The starting design is an antibody Fv modelled against a GTP-binding protein from Gammaproteobacteria. Nothing here is measured: every structure and every effect on binding is a prediction.

Target: MAKIPREYLQKRECLGGLVVLMDIRHPLKDLDQQMIEWAVSADLPVMLLLTKADKLSQSARSKQVKMVREAILPFQGDIQVEAFSAQNKIGIDKLAAKLDSWFAPLFV

Starting design: VH: EVQLLESGGGLVQPGGSLRLSCAASGFTFRKYFMSWVRQAPGKGLELVSDIYSKSNNYATYYSDSVKDRFTISRDDSKNTLYLQMNSLRAEDTAVYYCTVLQNGRLAYWGQGTLVTVSS VL: DIQLTQSPSSLSASVGDRVTITCRASQSLGGYLPYFLHWYQQKPGKAPKLLIYRASSLESGVPSRFSGSGSGTDFTLTISSLQPEDFATYYCQHTYGLKTTFGGGTKVEIK

Here is the predicted structure of the unmutated complex.
Amino acid sequence: MAKIPREYLQKRECLGGLVVLMDIRHPLKDLDQQMIEWAVSADLPVMLLLTKADKLSQSARSKQVKMVREAILPFQGDIQVEAFSAQNKIGIDKLAAKLDSWFAPLFV
Amino acid sequence: EVQLLESGGGLVQPGGSLRLSCAASGFTFRKYFMSWVRQAPGKGLELVSDIYSKSNNYATYYSDSVKDRFTISRDDSKNTLYLQMNSLRAEDTAVYYCTVLQNGRLAYWGQGTLVTVSS
Amino acid sequence: DIQLTQSPSSLSASVGDRVTITCRASQSLGGYLPYFLHWYQQKPGKAPKLLIYRASSLESGVPSRFSGSGSGTDFTLTISSLQPEDFATYYCQHTYGLKTTFGGGTKVEIK
């Protein structure tokens, strides 16, 4: 897995996009929505990671992901939503693929 | 500065057709969702239709009151939004506003164009 | 589908009065769609203007006498000290997924 500094994923804008982390049990708090609006206005693709996905059953996890995907439609940006747990390796492959897609033009 | 200028309103008989246009400037038109909102004389606001950006496959939504009679479209090369209105009825009489739908809200509005459906 | 009910439908108040307008949603907006409720002002003969977004955030250029609050199903727009230029009709609006809904409006008349 490519080593990306934590600060780079949370605070720094990259040419490829923005990753926003939110707890799967309490998604889309006001600050989360402000971040999404800002990123879309800056023409940045966004990946929303619903963290601590291991705290929910598979069916509850799927329900929350579906609800968030419907809820973010009004932001109208390029937004991908995935469940995530580093401990249980949920969503790691999708995060890695998205990051690769954002950085692929830099390594051609 | 964002500007939205509607045109094409006028007087038309029931069963007739009109095509509204909205010329947009001051923003990157192709990236935003667009809406038509109407207001009958002395009445409230009603969503007519939405059209999404190219990245969302130009998906559309129509209110039940206009579905199958009205067609929303856009031409990103001309920065123009359209509303084709067919089979017009007296209850379609309204001021029609062109709006930008962004983040679930309508931050920018045109001045409106009046459509009157009357014998 | 969510329906928005505004009350009162109209009111009359004096300059300097505190005015409160309510908007009630038919279902809770705070489930997983926190505060996609917005307020608009429309003066006679003019297009609507966004005042407040996400229930409580002031749009740029809007006077600080306007404020919004609420959660769940109940939302309010407050004008802390009514001014003559505040004569208008006020609308609440919600978008969920791909559907946009307006309240019926509240007409504010200055005595």

With each chain numbered sequentially, the Fv sits on a largely helical patch of the target. Light-chain R54 forms salt bridges with target D30 and E37, heavy-chain R105 also pairs with E37, and heavy-chain K31 pairs with D43. Heavy-chain F33 and CDR-H3 meet the target's P74 to Q76 stretch. Light-chain Y32 and F36 rest against target M67, A71 and F75, while light-chain Y96 hydrogen-bonds to E70. Each trial changes the incumbent, the best design so far.

The first trial makes light-chain R54Y, and the result is a far poorer predicted binder. The arginine in CDR-L2 bridges target D30 and E37, whereas the tyrosine variant has no reliable placement on the target. A neutral ring probably cannot replace a positive charge between these carboxylates.

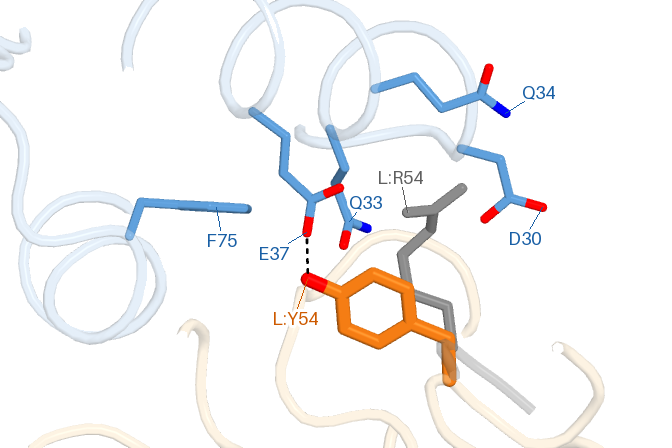
Light-chain R54Y near target D30, Q33, Q34, E37 and F75, with the old side chain in gray, the new one in orange and the target's residues in blue. In every panel, a dashed line is a polar contact in that particular model; the description keeps to bonds found in a majority of the models.

With heavy-chain F33W and light-chain P34I together, computed binding goes up. The tryptophan in CDR-H1 lies against target Q76, as the phenylalanine does, and neither residue at light-chain 34 makes a lasting contact. Light-chain R54 gains contact with target Q33, while heavy-chain G104 loses its backbone hydrogen bond to P74. A broader ring or a loop freed from proline could help, but the trial cannot separate them. Both changes enter the incumbent.

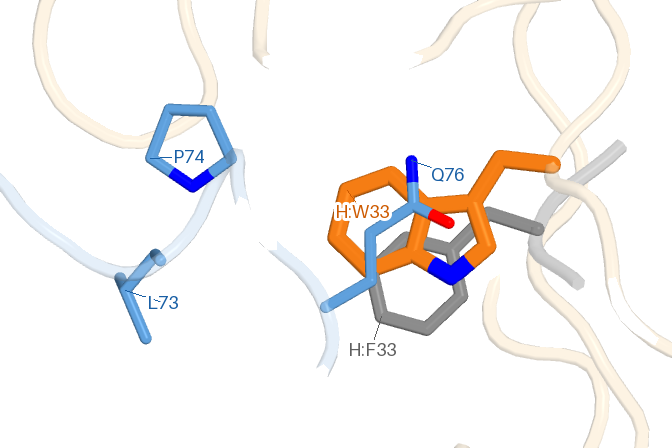
Heavy-chain F33W beside target L73, P74 and Q76.

Light-chain Y96E is predicted to bind more weakly. The CDR-L3 tyrosine leans on target E70 and hydrogen-bonds to it, but glutamate finds no stable partner, plausibly because the two acids repel. Light-chain Y32 and F36 also lose some packing, and new contacts from heavy-chain K31 and G104 do not compensate. The tyrosine stays.

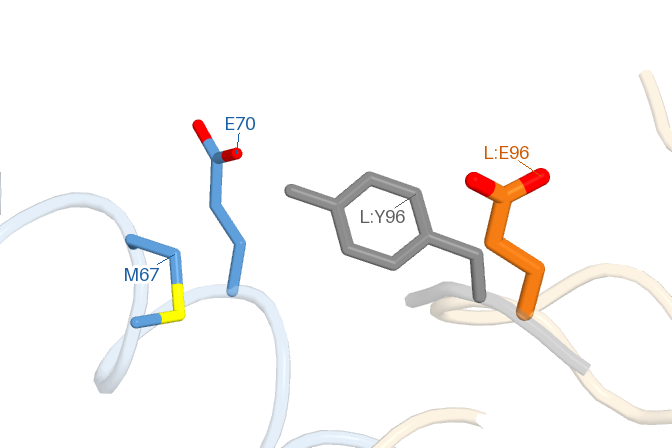
Light-chain Y96E with target M67 and E70.

Next comes light-chain S57N, which is predicted to bind more tightly. Serine only grazes target D30, while asparagine hydrogen-bonds to it, so the extra reach of the amide is the likely benefit. Packing also rearranges: heavy-chain W33 picks up target P74 and light-chain Y96 picks up A71, as light-chain Y32 and F36 give up some contacts. N57 is carried forward.

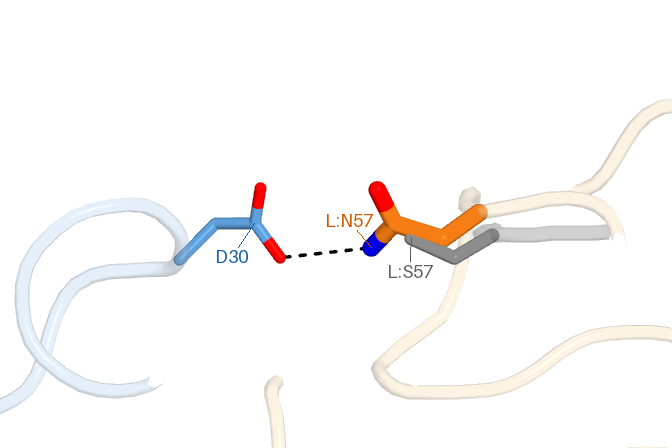
Light-chain S57N next to target D30.

Combining light-chain R54G and N57G sends computed binding sharply down. The changes remove the salt bridges to target D30 and E37, the packing on Q33 and Q34, and the new hydrogen bond to D30. No convincing complex emerges. Glycine offers these acids no side chain and may loosen the loop, though each change's share of the loss is unknown.

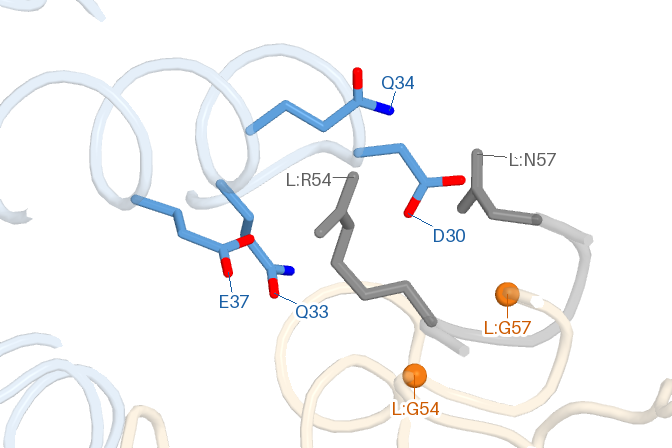
Light-chain R54G and N57G with target D30, Q33, Q34 and E37.

Heavy-chain R105Y gives a poorer predicted binder. The CDR-H3 arginine forms a salt bridge with target E37, which the tyrosine merely brushes. A backbone hydrogen bond appears between light-chain G97 and target E70, but it seems not to repay the lost charge pairing. The incumbent keeps its arginine.

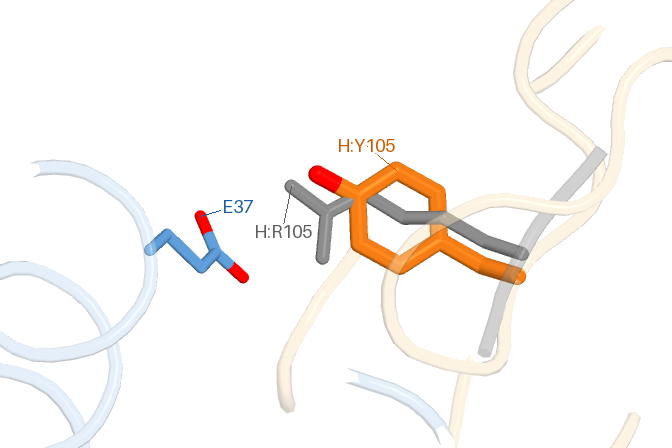
Heavy-chain R105Y beside target E37.

When light-chain R54G is paired with light-chain Y96I, the design is predicted to bind much worse. The arginine's salt bridges go, along with the tyrosine ring that covers target E70 and A71, and the model cannot settle on a binding position. Every variant lacking R54 so far has fared this way, so the result says little about isoleucine itself.

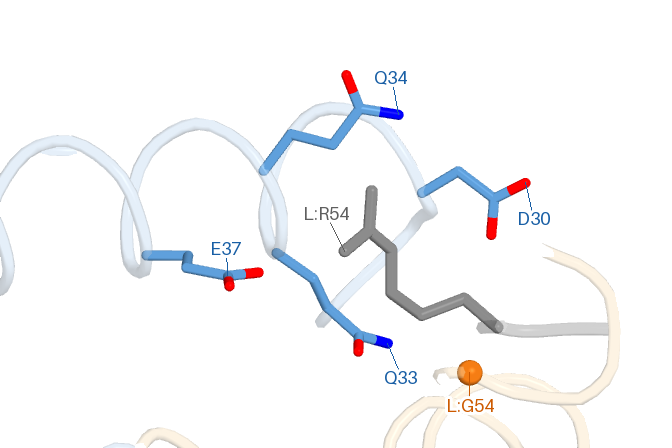
Light-chain R54G with target D30, Q33, Q34 and E37.

Light-chain T95R leaves computed binding essentially unchanged. Threonine and arginine both just skim target P74. This CDR-L3 position apparently has room for a longer side chain, but the added charge finds no acidic partner. The incumbent stands.

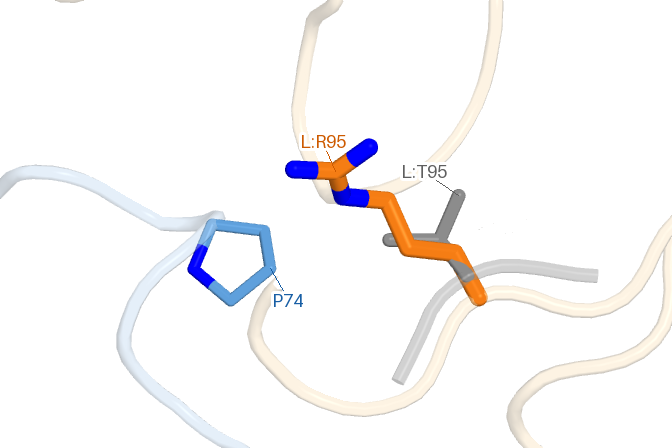
Light-chain T95R near target P74.

The trial of light-chain L29S and G31N yields a better predicted binder. In CDR-L1, position 29 gives up a faint contact with target M67, and position 31 gains an equally faint one with H26. These hardly explain the gain. Neighbouring light-chain Y32 regains its packing on target L28, so the pair may act by reshaping the loop. Both changes are kept.

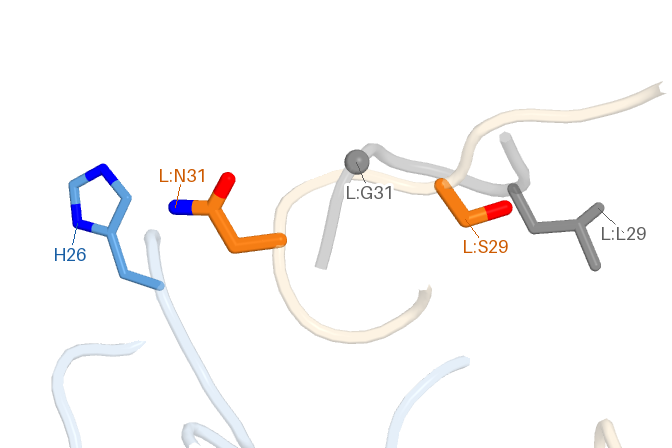
Light-chain L29S and G31N with target H26.

With heavy-chain N103S and light-chain Y32S, computed binding goes down. Serine at 103 preserves the asparagine's hydrogen bond to target E37 and its packing on E37 and F75. Serine at 32, however, only grazes target P27, where the tyrosine covers L28, M67 and A71. Light-chain R54 also loses touch with target Q34. The missing ring on that hydrophobic patch is the likelier cause, although neither change is tested alone, and neither is kept.

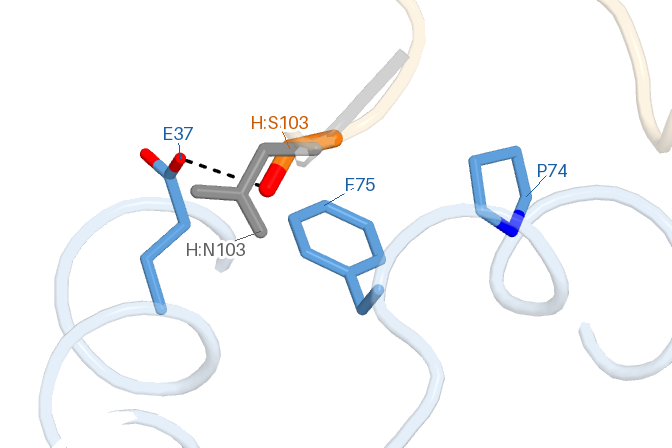
Heavy-chain N103S with target E37, P74 and F75.

Heavy-chain Y32L plus heavy-chain R105F is predicted to bind far more weakly, and its placement on the target is uncertain. Phenylalanine, like tyrosine earlier, cannot supply the salt bridge from position 105 to target E37. Heavy-chain Y32 has no consistent target contact but might support CDR-H1. Either change could account for the steeper drop.

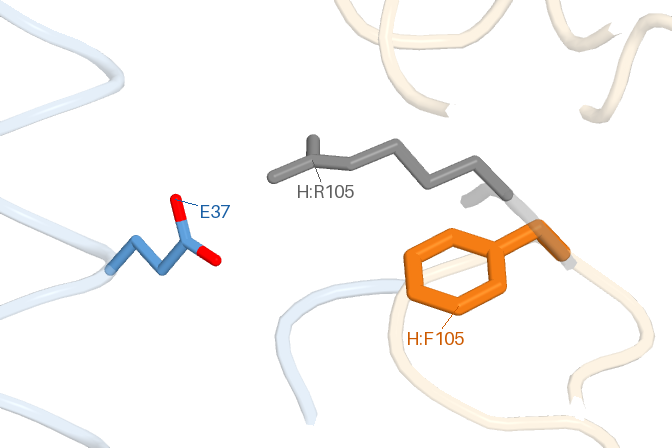
Heavy-chain R105F beside target E37.

Heavy-chain L101Q and G104F together make a much poorer predicted binder, again without a dependable docked structure. In the incumbent, these CDR-H3 residues only lightly touch target Q76 and P74, respectively, so lost contacts explain little. A bulky ring in place of glycine may crowd the target or distort the loop, and the glutamine could also contribute.

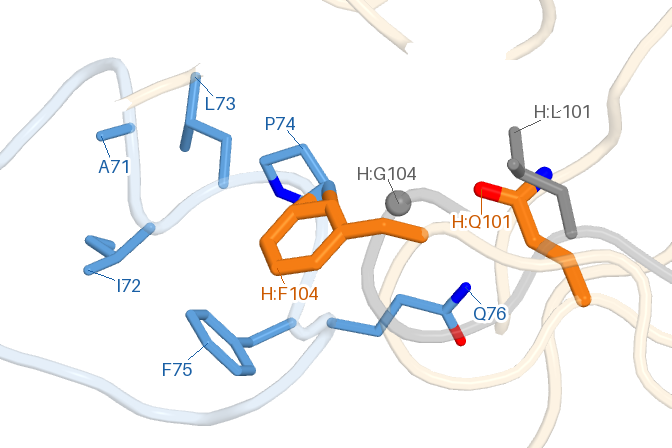
Heavy-chain G104F and L101Q along the target stretch from A71 to Q76.

For heavy-chain K31Y with light-chain Y35R, computed binding falls steeply. Tyrosine at 31 still touches target D43 but cannot form the lysine's salt bridge. Light-chain Y35 packs on target K29 and D30 and makes a backbone hydrogen bond to Q33, and the arginine keeps none of this. The Fv shifts, gaining contacts through light-chain I34 and T95 while light-chain Y32 and F36 leave target L28 and heavy-chain W33 leaves P74. Both changes remove interactions, so neither can be singled out.

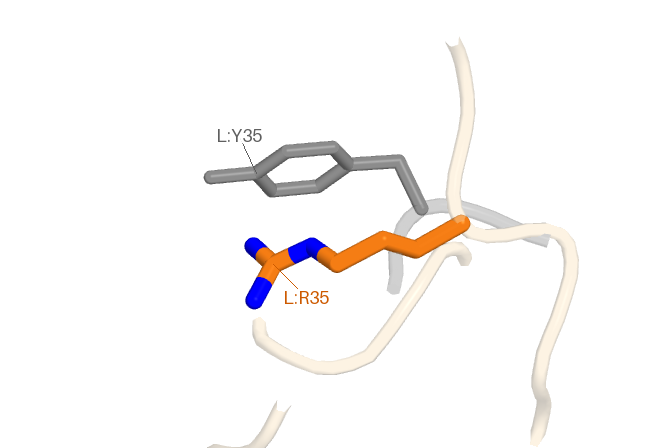
Light-chain Y35R, with the old binder laid onto the new pose and no target residue near enough to draw.

Heavy-chain W33R is predicted to bind far worse. The tryptophan lies against target P74 and Q76, while the arginine variant finds no trustworthy fit. Since phenylalanine also packs here, the site appears to suit a flat aromatic face better than a flexible, charged chain.

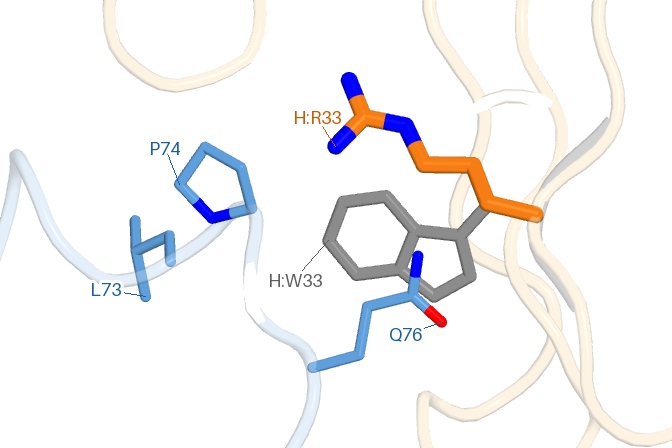
Heavy-chain W33R with target L73, P74 and Q76, the variant laid onto the earlier design's pose.

Light-chain F36P lowers computed binding. The phenylalanine sits against target L28, Q33 and A71, and proline holds on to none of them. The Fv moves, with light-chain Y32 losing target L28 and light-chain Y35 losing K29 and D30. Proline probably both empties the contact site and bends CDR-L1, and the incumbent is retained.

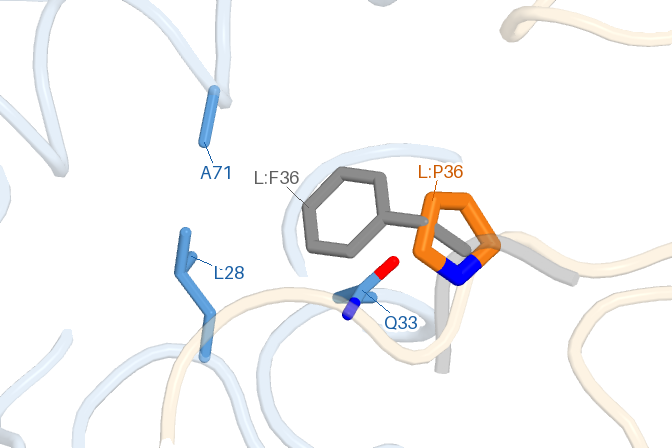
Light-chain F36P with target L28, Q33 and A71.

The best design overall carries heavy-chain F33W and light-chain L29S, G31N, P34I and S57N. It is predicted to bind far more tightly than the start, with a confidently modelled interface.

Final design: VH: EVQLLESGGGLVQPGGSLRLSCAASGFTFRKYWMSWVRQAPGKGLELVSDIYSKSNNYATYYSDSVKDRFTISRDDSKNTLYLQMNSLRAEDTAVYYCTVLQNGRLAYWGQGTLVTVSS VL: DIQLTQSPSSLSASVGDRVTITCRASQSSGNYLIYFLHWYQQKPGKAPKLLIYRASNLESGVPSRFSGSGSGTDFTLTISSLQPEDFATYYCQHTYGLKTTFGGGTKVEIK

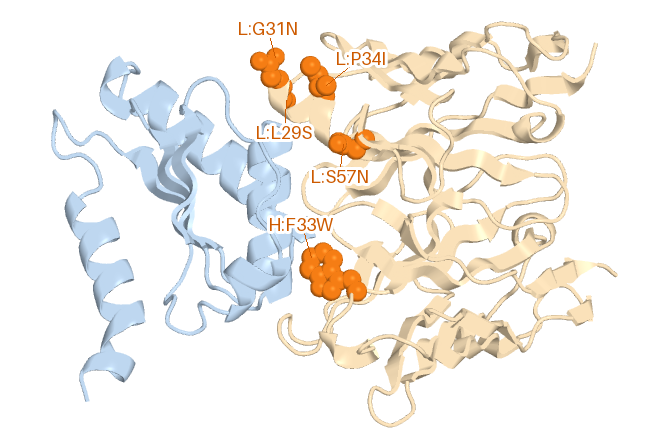
The whole final complex, with the target in pale blue, the binder in pale orange and the side chains that differ from the start as orange spheres.

The predictions favor a binder that meets this target's D30 and E37 with positive charge and hydrogen-bond donors: arginine at light-chain 54 and heavy-chain 105, and asparagine at light-chain 57. Heavy-chain K31 adds a salt bridge to target D43, though it is never changed alone.

They also favor aromatic rings on the surrounding surface. Light-chain Y32, Y35, F36 and Y96 cover the target's L28 to Q33 stretch and its M67, E70 and A71, while heavy-chain W33 covers P74 and Q76. The clearest things to avoid are trading either arginine for a ring, placing an acid opposite target E70, and replacing heavy-chain W33 with arginine or light-chain F36 with proline. Bulk at heavy-chain G104 is also suspect, on the weaker evidence of a paired change.